# Side-chain substitutions in a minibinder against a bacterial DUF4440 protein

The target was a bacterial DUF4440 domain-containing protein, or possibly one domain of it. The site lay mainly on strands and loops, where hydrophobic side chains alternate with charged ones, notably arginines.

Target sequence: MTLINHPATVAEVTELYLEYEAALCSNNLKIMDELFWNSADVVRFGLAENLYGTEEIRNFRNNRPSFQLQRQISHLQVITFGNDTASVTLEFKRIIDGVERSGRQSQMWYKFPQGWKVVSAHVSLID

Starting binder, 64 residues: SEEEVQAVIDAFTPNERKMFYAAGPRMRRILREYIEINKKRGLKGKERTEKVKEVILEILETFR

In silico complex, binder last:
């Protein structure tokens, strides 16, 4: 029987997501890269880009301007299946030039022998 | 005005413009909003164009 939302597994993935969130906000490229699956099959869809595979994701992150950002997250939901599969979804908002802009993020995580990794991610603007 | 919207778009590099269009038609509405906001703040001409360009690029590059 597959355990759904086993508390220890939810806590483990939640902690990793918060590490990713901190790395995102500080533009810590090393930590963001370490938490993403190193594979040609990983996918990240952003507001203006579709990135297929580790090399496209690395190139995108390395070539964009370095920003420190502040955002508020809400409705963080971590759902786990067994001890190796997780869905992470959240809403976020930022103030950009005095205007509140809102978005949402979803990620799928899988636990490989070397630890949990993001295998797909999608970020979109809500307004 | 649509002339000012186009002036901001023309100020993008080719790669930045590609990102702007890839993000979809709502980005043009958002661009218009920031033009009006910065008019009310007293920015004019080229200074306003560059400010609005920077704000749009921040949105495009940091919605992560």
């Amino acid at each position: 029987m597959t355990l759904i939302n086993h508390p220890a597994t939810v806590a483990e993935v939640t902690e990793l997501y918060l590490e990713y969130e901190a790395a995102l906000c500080s533009n810590n490229l090393k930590i963001m890269d370490e938490l993403f699956w190193n594979s040609a099959d990983v996918v990240r869809f952003g507001l203006a880009e579709n990135l297929y595979g580790t090399e496209e994701i690395r190139n995108f992150r390395n070539n964009r301007p370095s920003f420190q950002l502040q955002r508020q997250i809400s409705h963080l939901q971590v759902i786990t299946f067994g001890n190796d599969t997780a869905s992470v979804t959240l809403e976020f908002k930022r103030i950009i030039d005095g205007v509140e802009r809102s978005g949402r993020q979803s990620q799928m995580w899988y636990k490989f022998p070397q630890g949990w990794k993001v295998v797909s991610a999608h970020v979109s603007l809500i307004d | 005005s649509e002339e000012e919207v186009q002036a901001v778009i023309d100020a993008f590099t080719p790669n930045e413009r590609k990102m702007f269009y890839a993000a979809g038609p709502r980005m043009r509405r958002i661009l218009r909003e920031y033009i009006e906001i910065n008019k009310k703040r007293g920015l004019k001409g080229k200074e306003r164009t560059e400010k609005v360009k920077e704000v749009i690029l921040e949105i495009l590059e940091t919605f992560r």

The starting binder met the target through helices 2, 3 and 4 and its C-terminal residue. All structures were computed, and every binding outcome is a prediction from a modeled interface rather than a measurement. Each variant was built on the best design so far, the current lead, and compared with it.

## 1. Glu61Leu

Glu61Leu, in binder helix 4, was predicted to boost binding. Leucine kept the glutamate's packing against target Pro65, and its backbone gained a hydrogen bond to target Arg64, while binder Phe63 lost contact with target Ile96. Leucine suits a proline neighbor, but these small changes did not clearly explain the gain. This variant became the current lead.

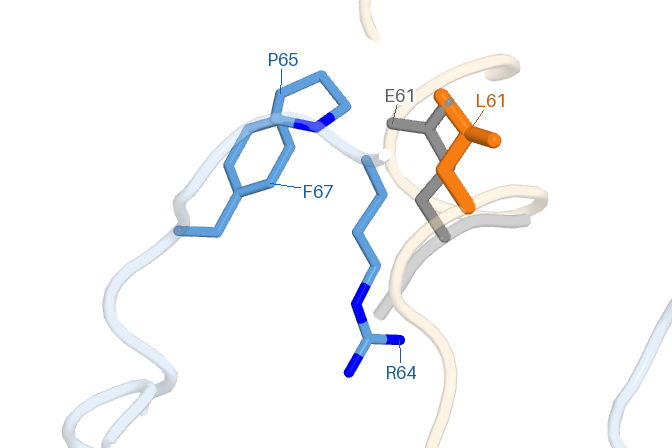
Glu61Leu near target Arg64, Pro65 and Phe67, with the old side chain gray, the new one orange and target residues blue. Throughout, dashed lines are the polar contacts of just the one model drawn; the text counts only contacts that most of the models share.

## 2. Ala22Gly and Ile37Lys

Combining Ala22Gly in helix 2 with Ile37Lys in helix 3 gave a predicted loss. Lys37 packed against target Gly98 and Val99, where isoleucine had only grazed Val99. Gly22 retained a marginal contact with target Leu47 but none with Ala48. Glycine's flexibility may have weakened the helix, although the two effects could not be separated.

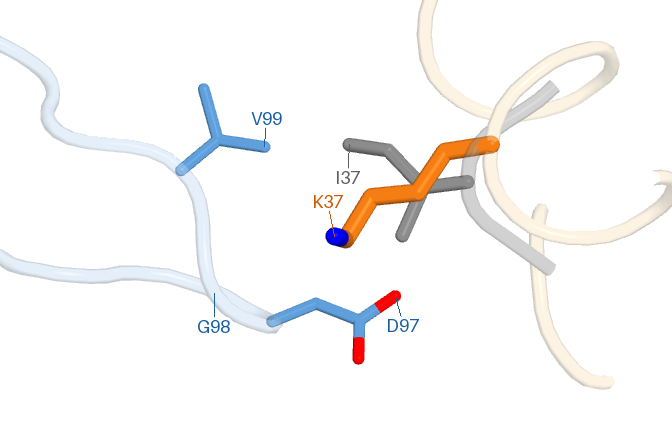
Ile37Lys beside target Asp97, Gly98 and Val99.

## 3. Ile59Val and Leu61Glu

With Ile59Val and Leu61Glu, both in helix 4, predicted affinity was much higher. Val59 packed against target Ile96, as isoleucine had. The restored Glu61 traded target Pro65 for Phe67 and formed a salt bridge with target Arg64, absent from the starting design. Binder Thr62 gained packing against target Leu69 and Arg94.

This variant became the current lead. It differed from the start only by Ile59Val, so its large predicted advantage over the start belonged to that substitution. The smaller side chain may have let the helix settle more favorably.

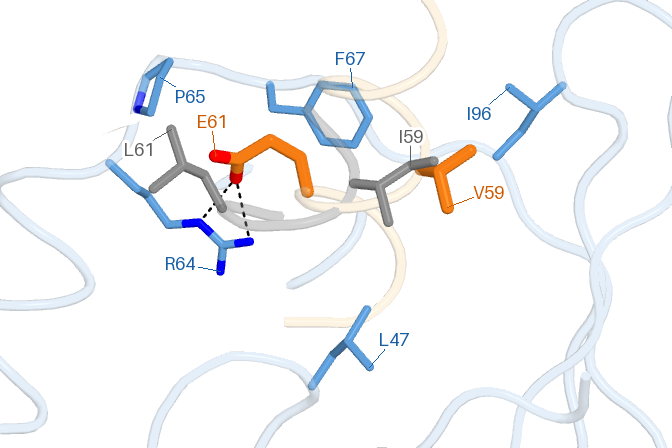
Leu61Glu and Ile59Val with target Leu47, Arg64, Pro65, Phe67 and Ile96.

## 4. Glu61Met

Glu61Met in helix 4 produced a large predicted loss. Methionine packed against target Pro65 instead of Phe67 and could not form the salt bridge with target Arg64. Binder Phe63 also lost its hold on target Leu47. The acid's value apparently depended on context, since leucine had outperformed it when binder residue 59 was isoleucine.

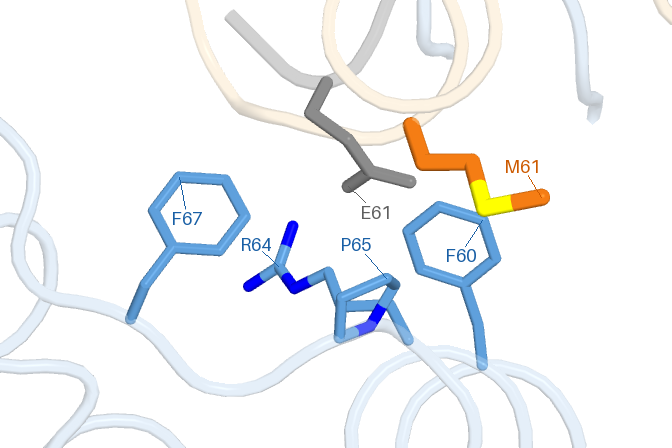
Glu61Met near target Phe60, Arg64, Pro65 and Phe67.

## 5. Lys51Ile

Lys51Ile, also in helix 4, was expected to hurt binding severely. Lysine had formed a salt bridge with target Asp97, which a short hydrocarbon cannot replace. The variant could not be placed reliably on the target, so the importance of that pair remained an inference.

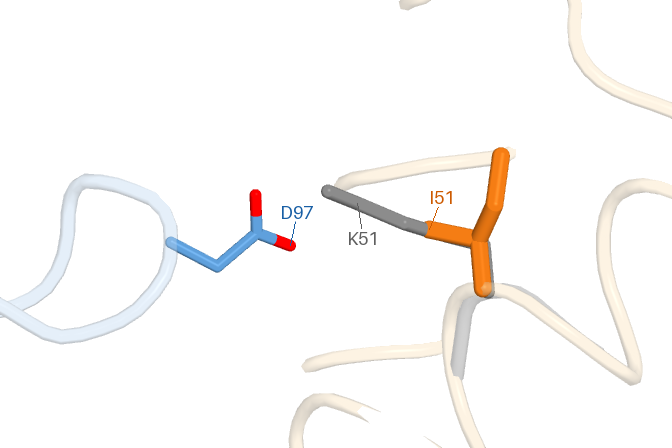
Lys51Ile beside target Asp97, with the variant laid onto the current lead's pose.

## 6. Arg64Ala

Shortening the binder's C-terminal residue with Arg64Ala was predicted to diminish binding sharply. The arginine had formed a salt bridge with target Glu49, packed against target Phe60 and Arg64, and hydrogen-bonded through its backbone to target Arg44. Alanine only brushed target Arg44 and Val123. The lost reach and charge pairing probably outweighed any relief from separating two arginines.

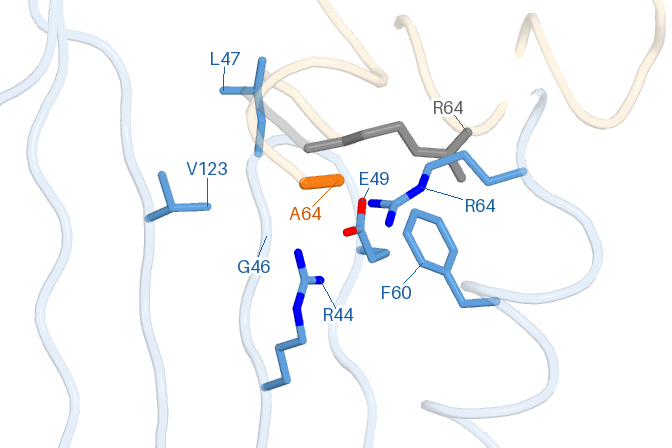
Binder Arg64Ala among target Arg44, Glu49, Phe60, Arg64 and Val123.

## 7. Glu33Asp and Phe63Val

Glu33Asp in helix 3 and Phe63Val in helix 4 together brought a large predicted loss. Aspartate, one carbon shorter than glutamate, lost the salt bridge to target Arg101. Valine still packed against target Leu47, Phe92 and Leu125, but exchanged Arg101, Ser102 and Gly103 for Val123 and Ser124 and lost the backbone hydrogen bond with Leu47. Either shortening could have been responsible.

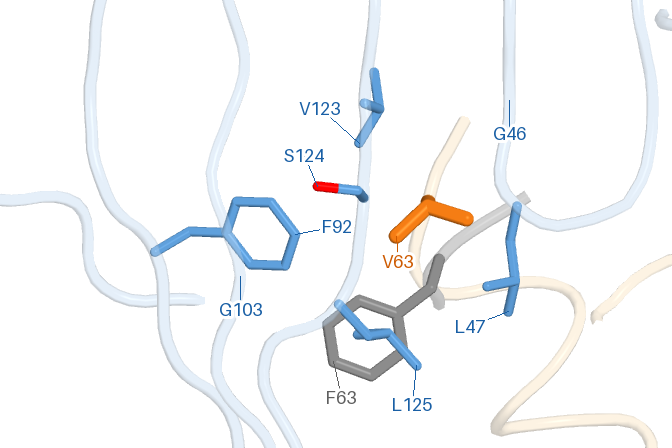
Phe63Val among target Leu47, Phe92, Gly103, Val123 and Leu125.

## 8. Glu33Tyr

Predicted affinity was far lower with Glu33Tyr alone, and no dependable binding arrangement emerged. Tyrosine can stack against arginine, but it lacks the charge with which this helix 3 glutamate had paired with target Arg101. The result suggested that the salt bridge mattered.

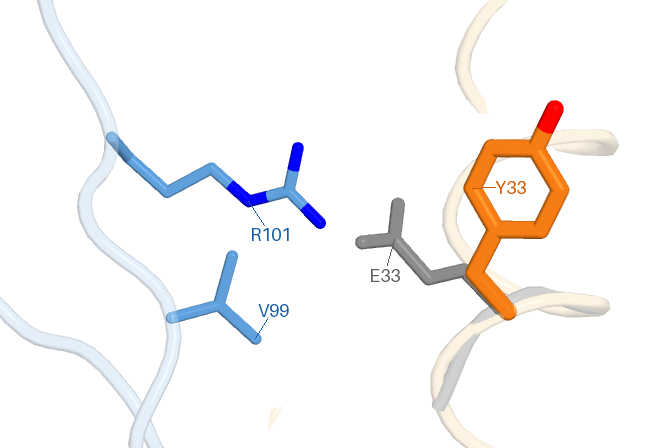
Glu33Tyr near target Val99 and Arg101, with the variant superimposed on the current lead's pose.

## 9. Ala23Ile

Ala23Ile in helix 2 was predicted to diminish binding greatly. Isoleucine kept alanine's packing against target Leu47 and added Ala48, so the contacts did not explain the loss. A bulky, β-branched side chain may have crowded this spot or strained the helix.

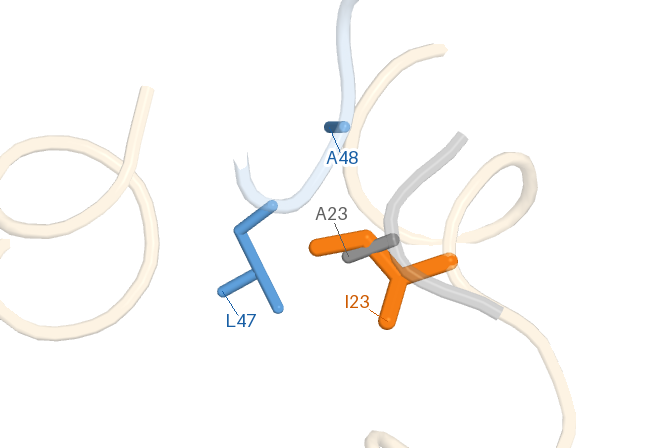
Ala23Ile against target Leu47 and Ala48.

## 10. Ala22Gly and Arg26Pro

Pairing Ala22Gly in helix 2 with Arg26Pro in helix 3 led to a large predicted loss. Glycine reduced the packing on target Ala48 to a slight touch. Proline still contacted target Asp127 but lost arginine's packing and hydrogen bond with target Leu125. The salt bridge from binder Arg64 to target Glu49 also disappeared. Both new residues can disturb helices, so either might have contributed.

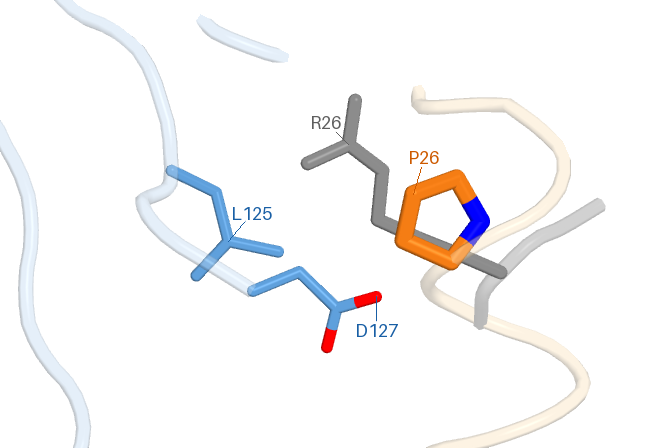
Arg26Pro beside target Leu125 and Asp127.

## 11. Thr62Ile

Thr62Ile in helix 4 was expected to hurt binding considerably. Isoleucine retained contact with target Arg94 and Ile96 but not Leu69, and neighboring binder Glu61 lost both its salt bridge and its hydrogen bond to target Arg64. Replacing the hydroxyl with a larger nonpolar group may have disturbed the fit of the helix end.

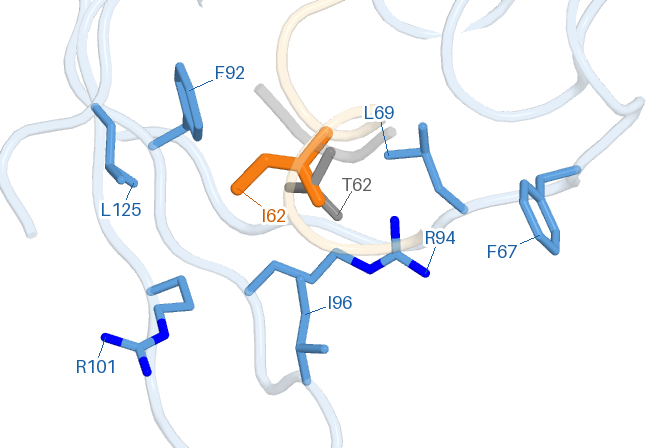
Thr62Ile among target Phe67, Leu69, Phe92, Arg94 and Ile96.

## 12. Val5Ala and Arg26Pro

Val5Ala in helix 1, combined with Arg26Pro in helix 3, left predicted affinity essentially unchanged, and the current lead was kept. Residue 5 had no persistent target contact in either form. Pro26 again lost target Leu125 while keeping Asp127. Proline thus seemed tolerable here, pointing toward Ala22Gly as the liability in variant 10, although neither was tested alone.

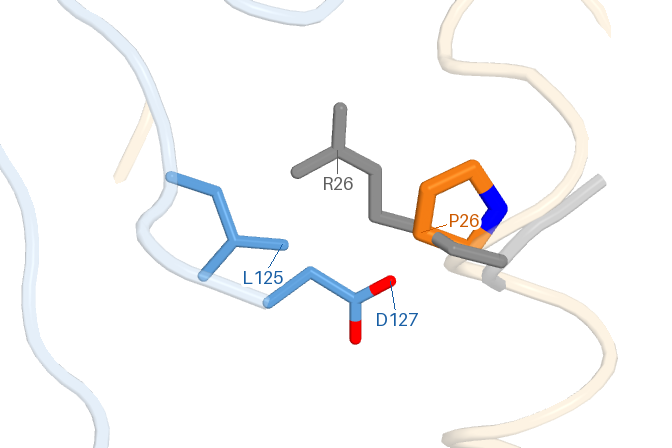
Arg26Pro next to target Leu125 and Asp127.

## 13. Glu33Arg and Lys51Arg

A large predicted loss followed Glu33Arg in helix 3 together with Lys51Arg in helix 4. Arg51 preserved the salt bridge with target Asp97, whereas Arg33 replaced an attraction to target Arg101 with like charges at close range. The charge reversal was the likelier cause, though it was not isolated.

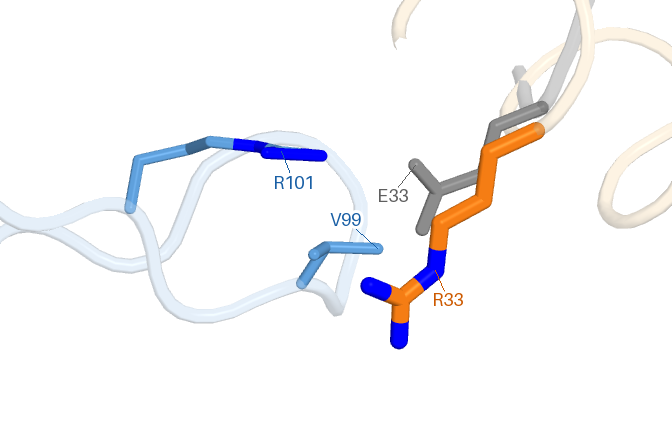
Glu33Arg near target Val99 and Arg101.

## 14. Glu58Met and Arg64Leu

With Glu58Met in helix 4 and the C-terminal Arg64Leu, predicted affinity was much lower. Met58 kept its packing on target Phe67 and Ile96 but lost the salt bridge to Arg94. The binder shifted, and Leu64 lay against target Tyr20, Arg44, Gln105 and Val123, with no link to Glu49. The new packing apparently did not compensate for the lost charge pairs.

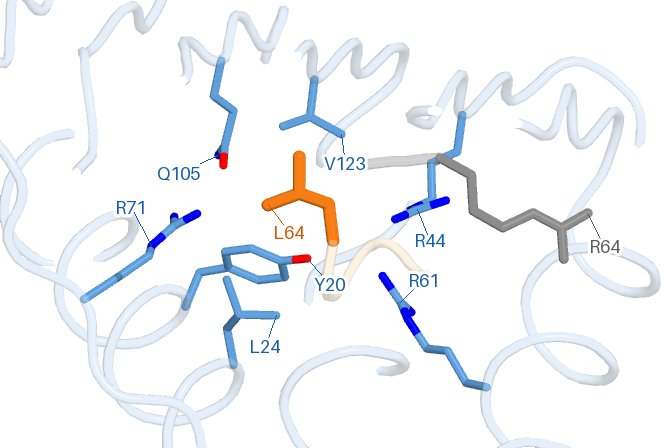
Arg64Leu near target Tyr20, Arg44, Gln105 and Val123, with the earlier binder laid onto the new pose.

## 15. Ala23Lys and Thr62Asp

Ala23Lys in helix 2 and Thr62Asp in helix 4 were jointly expected to hurt binding badly, and the modeled placement was unreliable. Alanine had packed against target Leu47, and threonine against target Leu69, Arg94 and Ile96. Both substitutions introduced charge beside hydrophobic groups, a plausible cost that could not be assigned to either.

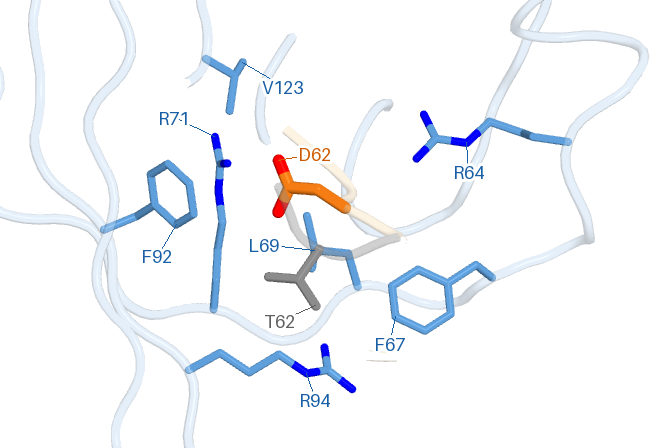
Thr62Asp near target Phe67, Leu69, Phe92 and Arg94, with the variant laid onto the current lead's pose.

## 16. Phe63Tyr

Adding a hydroxyl through Phe63Tyr in helix 4 gave a large predicted loss. Tyrosine kept target Leu47, Phe92 and Leu125 and hydrogen-bonded to the backbone of Ser102, but its packing moved from Arg101 and Gly103 to Val123 and Ser124. Binder Thr62 lost target Leu69 and Ile96. The pocket appeared to fit phenylalanine too closely to accept an extra polar group.

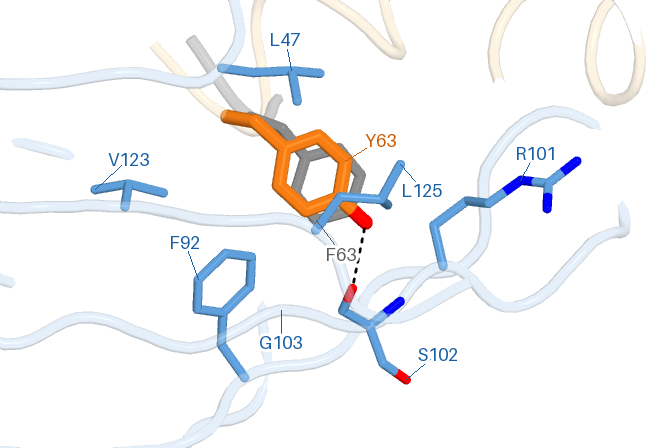
Phe63Tyr among target Leu47, Phe92, Arg101, Ser102 and Leu125.

## 17. Glu33Lys and Glu58Met

Glu33Lys in helix 3 plus Glu58Met in helix 4 was predicted to diminish binding steeply, and no trustworthy complex was obtained. The glutamates had paired with target Arg101 and Arg94, respectively. Losing both acids, and adding a positive charge, probably suited this basic surface poorly.

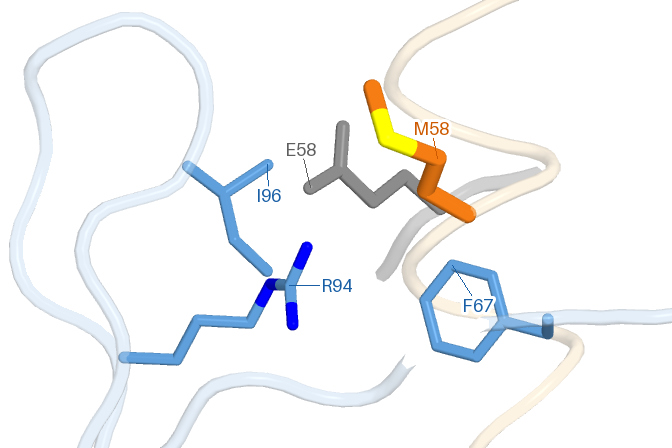
Glu58Met near target Phe67, Arg94 and Ile96, with the variant superimposed on the current lead's pose.

## 18. Arg64Asp

Reversing the C-terminal side chain's charge with Arg64Asp lowered predicted affinity markedly. Aspartate formed salt bridges with target Arg44, Arg61 and Arg64, but gave up target Glu49 and Phe60. Binder Glu61 lost its own salt bridge and its packing on target Phe67. The new charge pairs may have come at the expense of the fit of helix 4.

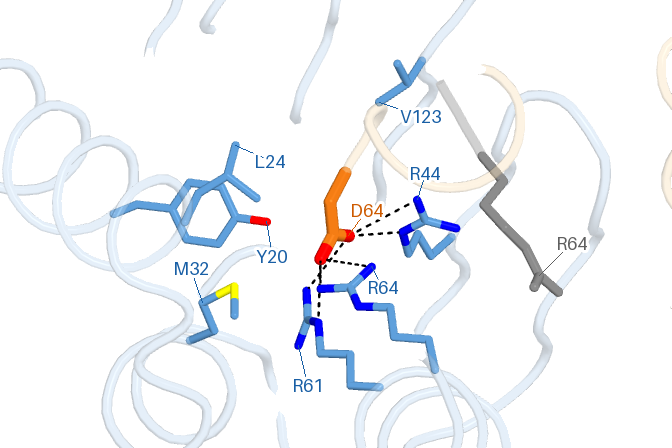
Binder Arg64Asp near target Tyr20, Arg44, Arg61 and Arg64, with the earlier binder laid onto the new pose.

## 19. Ala22Glu

Ala22Glu in helix 2 made no appreciable difference to predicted binding and was not carried forward. Glutamate packed against target Ala48 just as alanine had, suggesting room for a longer side chain with its charge facing solvent.

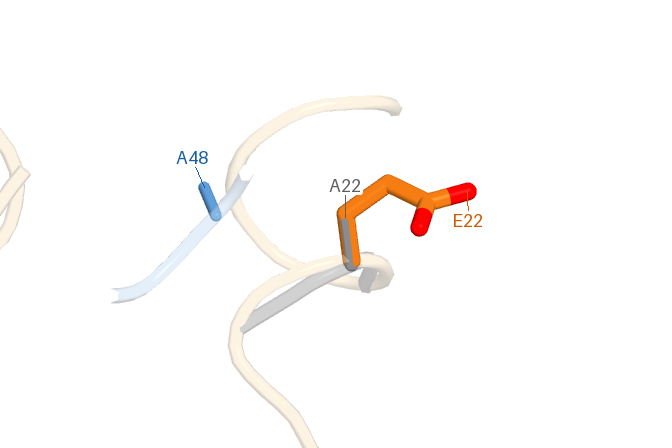
Ala22Glu beside target Ala48.

## Best design and target preferences

The best design was variant 3, which carried Ile59Val as its only net change. Its interface was modeled with confidence, and its predicted affinity was much higher than that of the start.

Final binder: SEEEVQAVIDAFTPNERKMFYAAGPRMRRILREYIEINKKRGLKGKERTEKVKEVILEVLETFR

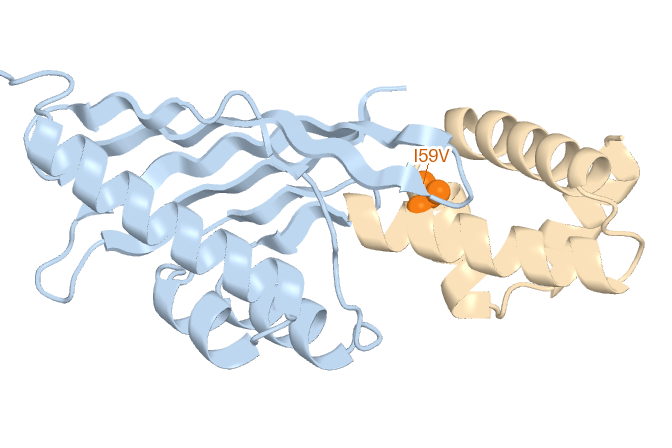
The final complex, with the target pale blue, the binder pale orange and the side chain differing from the start as orange spheres.

The predictions favored a closely fitted core: binder Phe63 against target Leu47, Phe92 and Leu125, Val59 against target Ile96, Thr62 between target Leu69 and Arg94, and a small Ala23 on target Leu47.

Around that core, they favored complementary charges. Binder Glu33 paired with target Arg101, Glu61 with target Arg64, Lys51 with target Asp97, and the binder's Arg64 with target Glu49. Binder Glu58 paired with target Arg94 but was never changed alone. Binder Tyr34, Asn38 and Arg41 also held the target's Asp97 loop and went untested.

Binder positions 22 and 26 appeared more tolerant, although both variants with Gly22 were predicted losses. The predictions argued against adding bulk at binder positions 23, 59, 62 or 63, and against neutralizing or reversing the paired charges, even where the replacement made new contacts.